# Charge and aromatic packing in a nanobody interface with a DUF4268 protein

A surface that mixes exposed tryptophans with acidic and basic side chains poses a double problem: a binder must cover the rings while pairing, or avoiding, the charges beside them. The target here, a DUF4268 domain-containing protein from unclassified Chloroflexota, presented such a surface to a nanobody. All structures and binding outcomes below were computational predictions, and none was measured.

Target sequence: MRADFHGVFRAIPPLMRAELPVDLRTFNWSATSWMAKAWYGNRALHYEIWVRHAAKVVELGLHFEADALTNARLYGAFRSRAADVRRALGDDAQIEQWDKGWTRVWQAFPLREIDDAYATLIQTRFVDYVRVLEPILRDELPKDVDWQLAKAKPLRRAAKVTSSRGSRSG

Starting nanobody: QVQLVESGGGLVQPGGRLRLSCAASGFTYPIKFIQWYRQSPGTERELVAAISSPRGETDYGDSVKGRFTISRDNAKTTVYLEMNSLKPEDTATYYCSADTSAGDYWGRGTQVTVSS

Backbone model:
């Protein structure tokens, strides 16, 4: 039976609000049954959980999915800060180029049956990534990158006519 | 304007086949995935298949693996779901979805009914 991550993901926003510094408690959020995203000033520069059933892993990280120059500059910046990242998140956090110009700071977990311990592991690690990496991201942002903090909004219900940019998930 | 338009749904007998199409237009940001979801009344949406961009990696829900195939045309503007060996439990509304850095977009859905 396919593991259902909706419950795991649903607990993350309250956990972020409870555990993050006040300046990180206002964020955007989007989740489906197999992917969750959180972001602050730019959706292309987001925290993500990706449940990969075929590969039997859960991937978790900060993704740089903007234009190639921005992604490359942030990759270089995070590599220059690798000692800070490793000190705070441990050696499991990897800084890499992946998928044609996209880059990320990430790790993987084996996909397992969901119990409370596994759910807590994923949820708390996601919050740790945000706590550690968001200050670094903001320090290293190139000045030509759009950065517009906004409140997280509830997304509109599924099963409707396609909406415009800035949009919606389930 | 951004659009995802599904087509190809219909009524088919068990063991039959259908091909769904998802035509994407108006996107100004890279699409990370195009995905097919399905939903039966009273259930949550279920991932059926996904194809990533730009590498074309595919993934499938366990209940359809080996029977359904997701693919993309050479221009990468249309994504297909080939559905073979259809079963009554495949009856659902099938939705196309695009995951992008600007947002998640959904089509209106197309009905697939598998009944004898």
């Amino acid at each position: 039976m396919r593991a259902d991550f909706h419950g795991v993901f649903r607990a993350i926003p309250p956990l972020m609000r409870a555990e993050l510094p006040v300046d990180l408690r206002t964020f955007n959020w989007s989740a489906t049954s197999w992917m969750a995203k959180a972001w602050y000033g730019n959706r292309a520069l987001h925290y993500e959980i990706w449940v990969r059933h075929a590969a039997k892993v859960v991937e978790l990280g900060l993704h740089f999915e903007a234009d190639a120059l921005t992604n490359a500059r942030l990759y270089g910046a995070f590599r220059s800060r690798a000692a800070d990242v490793r000190r705070a998140l441990g050696d499991d956090a990897q800084i890499e180029q992946w998928d044609k110009g996209w880059t990320r700071v990430w790790q993987a977990f084996p996909l397992r049956e969901i119990d409370d311990a596994y759910a807590t592991l994923i949820q708390t690690r996601f919050v740790d990534y945000v706590r550690v990496l968001e200050p670094i991201l903001r320090d290293e942002l190139p000045k030509d990158v759009d950065w517009q903090l906004a409140k997280a909004k509830p997304l509109r219900r599924a099963a409707k006519v396609t909406s415009s940019r800035g949009s919606r998930s389930g | 304007q951004v659009q995802l338009v599904e087509s190809g749904g219909g009524l088919v007998q068990p063991g039959g086949r259908l091909r769904l199409s998802c035509a994407a237009s108006g996107f100004t940001y890279p699409i990370k995935f195009i995905q097919w979801y399905r939903q039966s009344p009273g259930t949550e949406r279920e991932l059926v298949a996904a194809i990533s961009s730009p590498r074309g990696e595919t993934d499938y829900g366990d209940s359809v693996k080996g029977r359904f195939t997701i693919s993309r045309d050479n221009a990468k503007t249309t994504v297909y779901l080939e559905m073979n060996s259809l079963k009554p439990e495949d009856t659902a509304t099938y939705y196309c979805s695009a995951d992008t850095s600007a947002g998640d977009y959904w089509g209106r859905g197309t009905q697939v009914t598998v009944s004898s």

Numbering was sequential along each chain, with no antibody scheme. Each variant was compared with the parent, the best design up to that point.

## CDR3 and the start of CDR1

The first change, S101H, replaced a CDR3 serine that packed against target A44. Predicted binding was weaker. Histidine still lay against A44, so its ring added bulk without finding a new partner, though the contacts gave no clear cause for the loss.

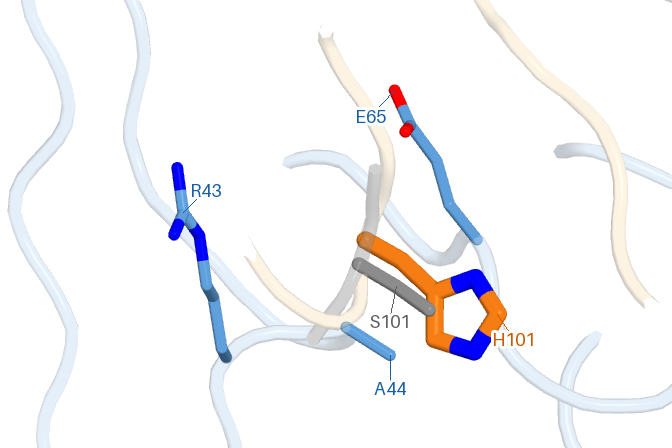
S101H beside target R43, A44 and E65, with the old side chain in gray, the new in orange and target residues in blue. In every panel, a dashed line is a polar contact in that particular model; the description keeps to bonds found in a majority of the models.

Y29D altered a CDR1 tyrosine that had no consistent contact with the target. Predicted binding was essentially unchanged, and the parent was retained. The pose shifted and binder D59 gained a hydrogen bond to the backbone of target H53, but the new aspartate found no lasting partner, suggesting that position 29 mattered little.

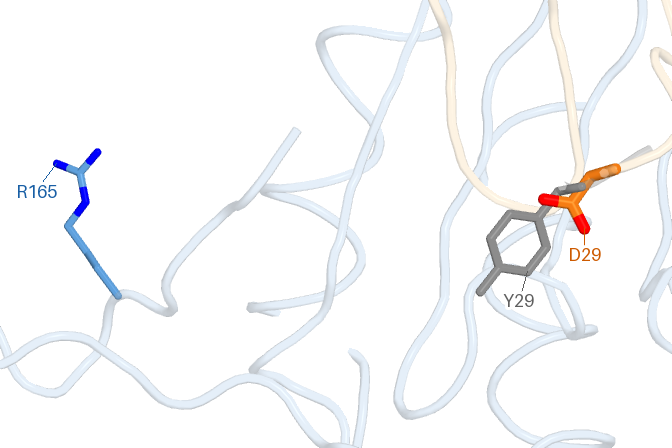
Y29D with target R165.

In CDR3, D104Q removed the charge from a residue that formed a salt bridge with target R43. The variant underperformed in silico. Glutamine only grazed R43, and its neutral amide was probably a poor substitute for a carboxylate facing arginine.

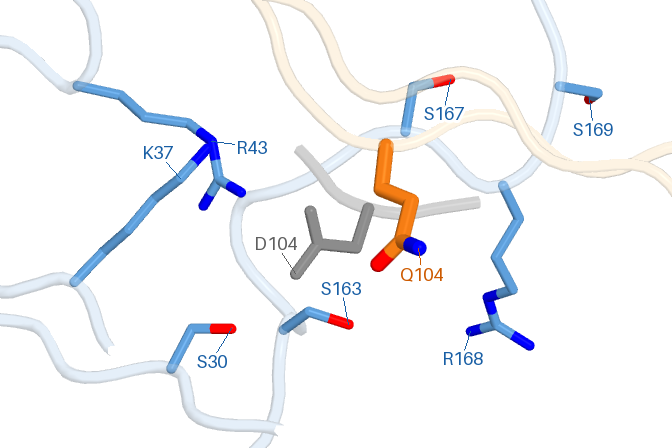
D104Q with target residues including S30, K37 and R43.

Next door, G103V added a branched side chain where glycine had lightly brushed target R43. This change was predicted to impair binding. No reliable pose emerged, leaving the cause uncertain, although valine may have restricted a loop conformation that glycine allowed.

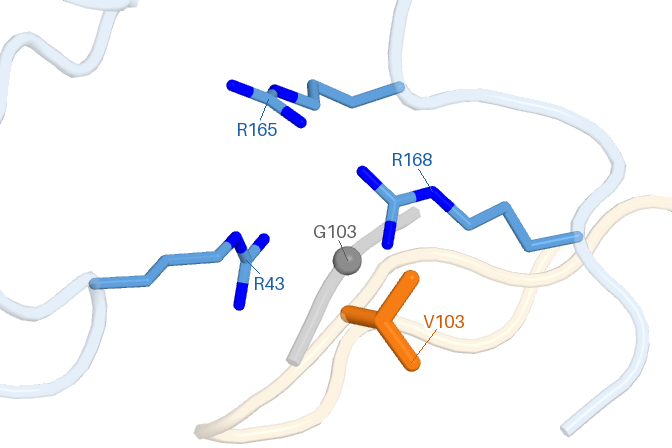
G103V with target R43, R165 and R168.

## Loops facing the target's W102 and K37

Y29S/P54R combined a change at the uninvolved tyrosine with one at a CDR2 proline that rested on target D99. The result was a predicted gain, and the variant became the parent. S29 made no sustained contact, whereas R54 hydrogen-bonded to the backbone of target D99 and K100 and packed against K100 and W102. The pose also shifted, bringing framework Y37 against target T32, and framework E44 against target H6 and into a salt bridge with R10. Arginine's reach and hydrogen-bond donors offered a plausible explanation, but P54R was never tested alone.

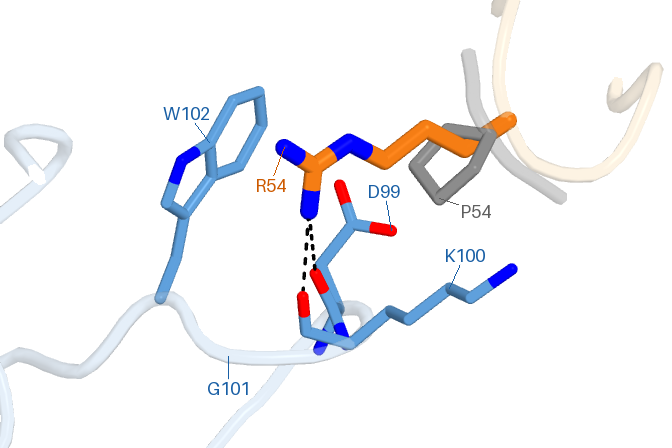
P54R with target D99, K100, G101 and W102.

K32D/R54Y replaced that arginine and reversed the charge of a CDR1 lysine, which formed salt bridges with target E48 and E65 and packed on E65 and W102. Predicted binding was far weaker, and the complex could not be modelled with confidence. Aspartate would probably be repelled by the glutamates, and tyrosine might not reproduce the arginine's backbone hydrogen bonds. Their separate effects were unresolved.

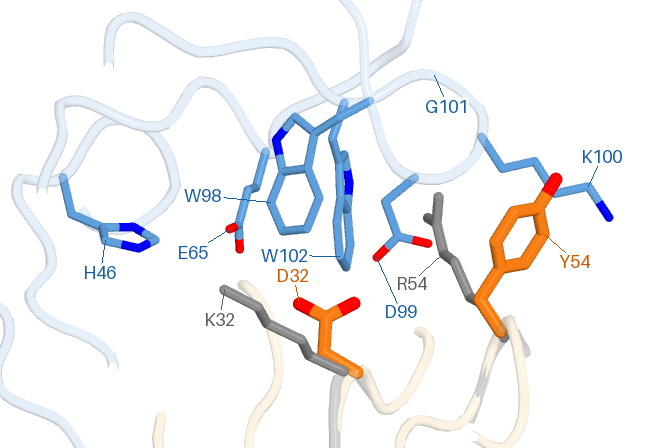
K32D/R54Y laid onto the parent's pose, with target residues including E65, D99, K100 and W102.

D99E/D104Y changed the CDR3 aspartates: binder D99 paired with target K37, while D104 paired with target R43 and now also hydrogen-bonded to target S30. A large predicted loss followed, with no dependable pose. Tyrosine removed the charge at 104, as glutamine had earlier. Glutamate kept the charge at 99 but may have placed it too far out, a possibility this pair could not isolate.

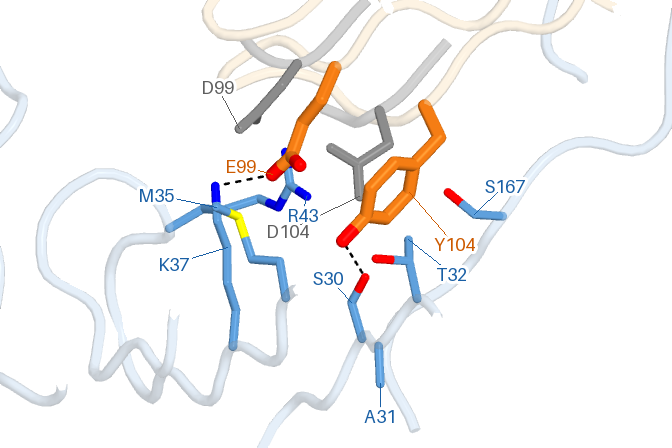
D99E/D104Y with target residues including S30, K37 and R43.

## CDR2 at the target's H53 and A54, and CDR1 at its glutamates

In D59P/Y105S, the CDR2 aspartate being replaced packed on target H53 and A54 and hydrogen-bonded to their backbone, while the CDR3 tyrosine only skimmed target R168. The variant underperformed badly in silico. In a shifted pose, P59 lay on target W34 and S105 had no regular partner. Binder Q35 lost its hydrogen bond and packing with W34, and Y37 lost its hydrogen bond to target T32. Proline's side chain cannot accept hydrogen bonds, so a lost anchor at 59 seemed likely, although Y105S may have contributed.

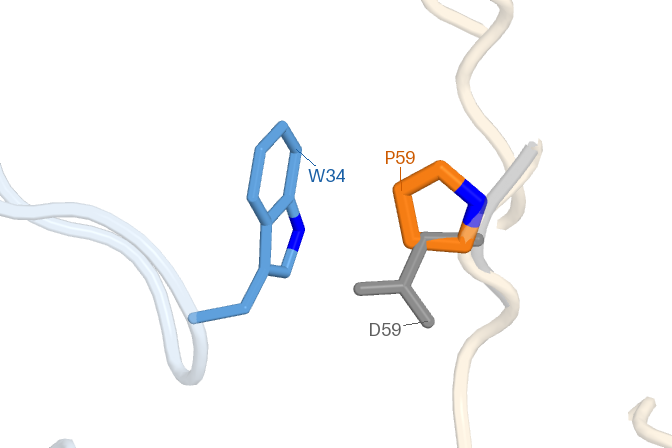
D59P with target W34, the parent binder laid onto the new pose.

K32R kept the positive charge of the lysine that bridged target E48 and E65 and lay against W102. Predicted binding was stronger, and this variant became the parent. Arginine preserved the salt bridges and W102 packing and also reached target W50, despite approaching the like charge of target K37. Its broad, flat guanidinium group probably suited a site that combined carboxylates with aromatic rings.

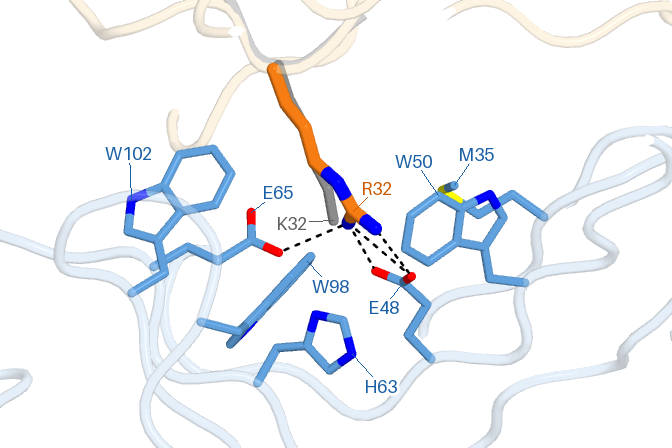
K32R with target residues including E48, W50, E65 and W102.

R32N/T58I exchanged that arginine for a short amide and altered a CDR2 threonine at the fringe of target A54. The pair was predicted to impair binding severely. N32 retained only the W102 packing, while I58 remained peripheral. Elsewhere, binder D59 lost its packing on A54, and binder R55 came near the like charges of target R52 and R104. The missing salt bridges were the most evident explanation, though T58I could not be excluded.

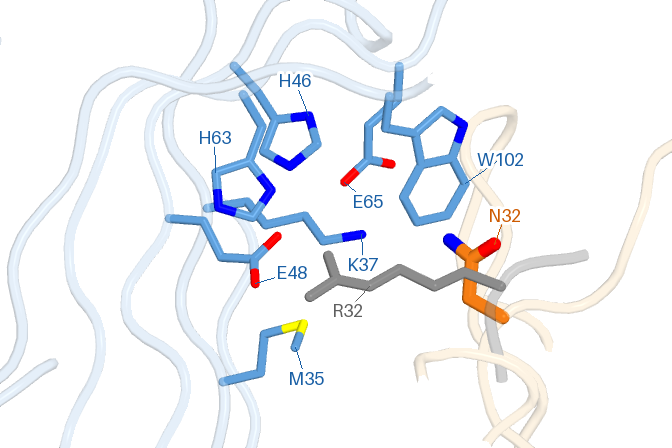
R32N with target residues including K37, E48, E65 and W102.

D59S/D99S removed the binder carboxylates that engaged the backbone of target H53 and A54 and the side chain of target K37, respectively. Predicted binding fell sharply, and no credible pose was obtained. Serine is shorter and uncharged, so both attachments were probably compromised, in unknown proportions.

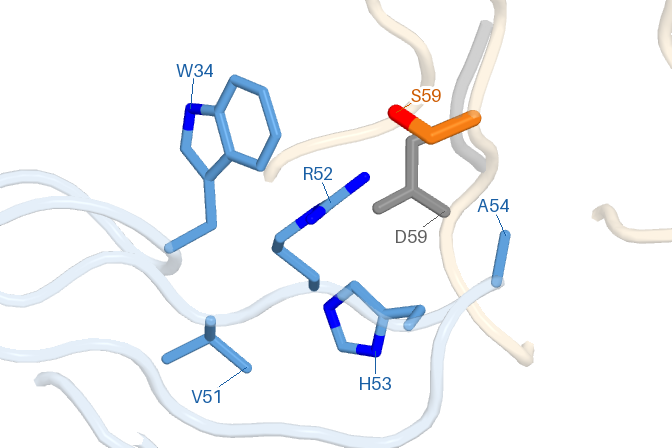
D59S laid onto the parent's pose, with target W34, V51, R52, H53 and A54.

D59S/G103Y paired the same change at the H53 and A54 contact with a large ring in place of the glycine bordering target R43. This too gave a large predicted loss. The pose moved, leaving S59 on target W34 instead of the backbone, while Y103 hardly engaged R43. Binder Y37 lost hydrogen bonds to target T32 and W34. The displacement resembled that seen with proline, consistent with D59 holding the pose, although replacing G103 had been unfavorable on its own with valine.

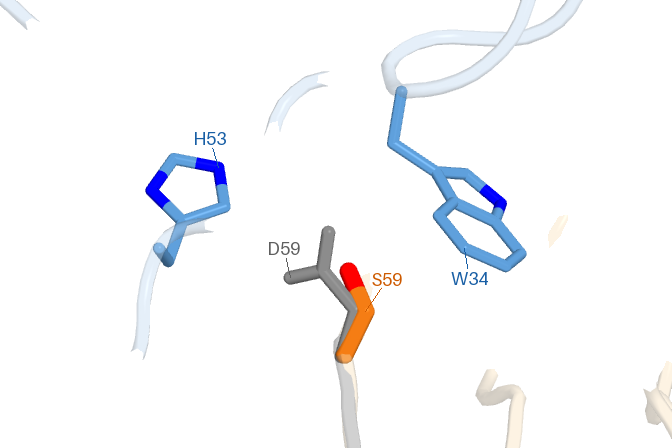
D59S with target W34 and H53, the parent binder laid onto the new pose.

## Contacts at the target's A44, W34 and E48

S101T added a methyl group to the CDR3 serine resting on target A44. The variant underperformed in silico. Threonine made only glancing contact with target R43, A44, E65 and W102, and binder R32 left target W50. New interactions, including a salt bridge from binder D104 to target K37, did not compensate. Together with S101H, this suggested a preference for a small side chain.

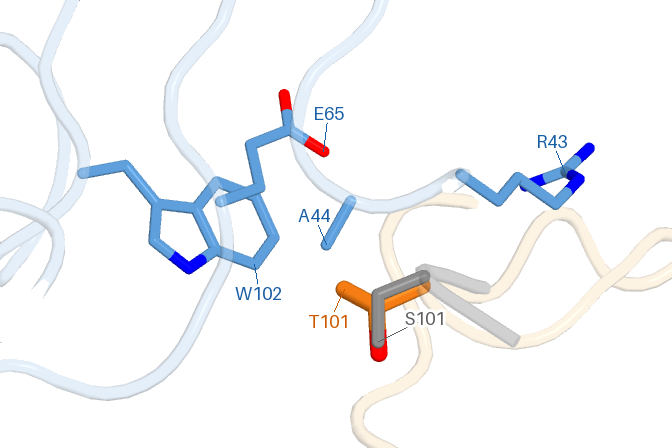
S101T with target R43, A44, E65 and W102.

Q35I placed a hydrophobic residue at a CDR1 position where glutamine both hydrogen-bonded to and packed on target W34. The variant outperformed the parent in silico and replaced it. Isoleucine kept the packing, while binder D59 gained a hydrogen bond to W34 and packed against target R52. Binder Y37 lost its W34 contacts and R32 its W50 contact, so the latter was evidently dispensable. A nonpolar side chain probably suited the indole ring, with D59 supplying the polar partner.

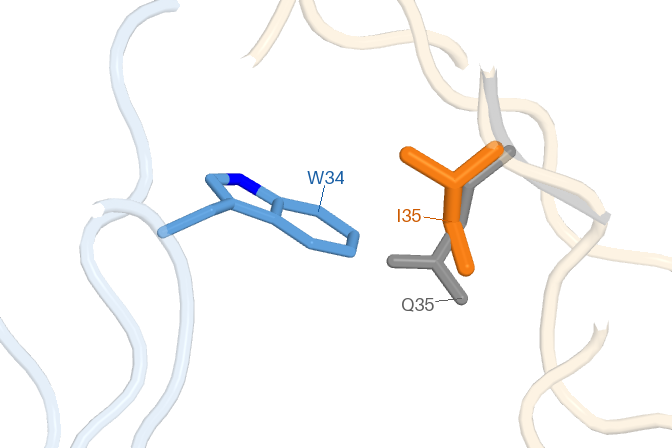
Q35I with target W34.

R32I introduced the same hydrophobic residue in place of the arginine that paired with target E48 and E65 and packed on E65 and W102. Predicted binding was much weaker. Isoleucine touched only W102, and binder D59 lost its hydrogen bond to target W34. This single change indicated that packing could not replace the positive charge, in agreement with the variants containing aspartate or asparagine at 32.

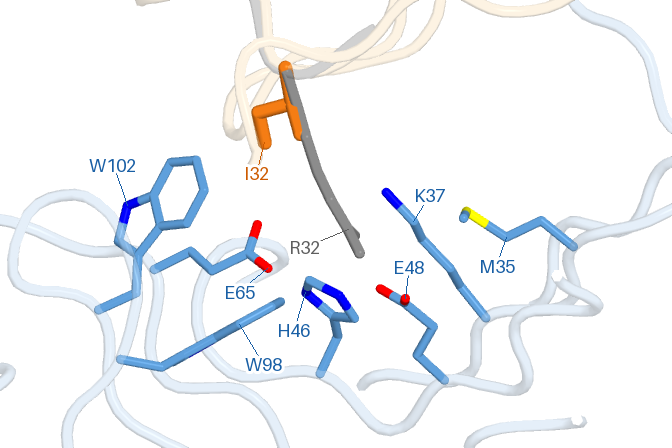
R32I with target residues including K37, E48, E65 and W102.

## What the target favored in a binder

The best design carried Y29S/K32R/Q35I/P54R. It had a confidently modelled interface and far stronger predicted binding than the starting nanobody.

Best design: QVQLVESGGGLVQPGGRLRLSCAASGFTSPIRFIIWYRQSPGTERELVAAISSRRGETDYGDSVKGRFTISRDNAKTTVYLEMNSLKPEDTATYYCSADTSAGDYWGRGTQVTVSS

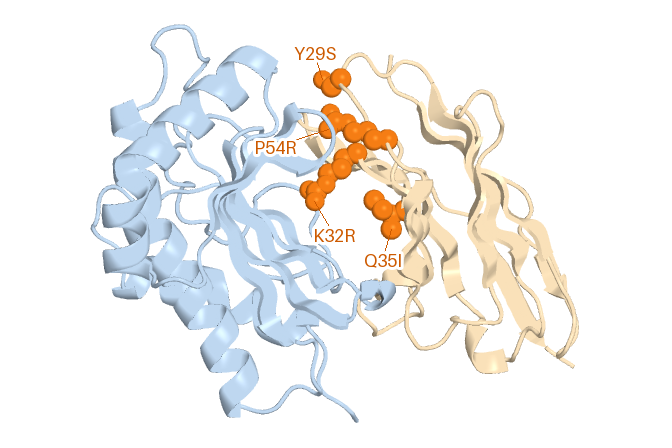
The whole complex, with the target in pale blue, the binder in pale orange and side chains differing from the start as orange spheres.

The predictions favored a long cation at binder position 32, arginine over lysine, to pair with target E48 and E65 while lying on W102. At 35 they favored isoleucine over glutamine, joining binder F33, L47 and A50 around target W34. Arginine at 54 appeared to suit the backbone of target D99 and K100, though it arrived together with Y29S.

Aspartate was favored at 104, facing target R43, and apparently at 59, against the H53 and A54 backbone, and at 99, facing K37 and R43. The evidence for 59 and 99 came only from paired changes. Binder Y37, E44, R55 and E57 supplied further polar contacts but were never varied, and position 29 seemed tolerant.

The models argued against a neutral or acidic residue at 32, against removing those aspartates, and against enlarging S101 or G103 in CDR3.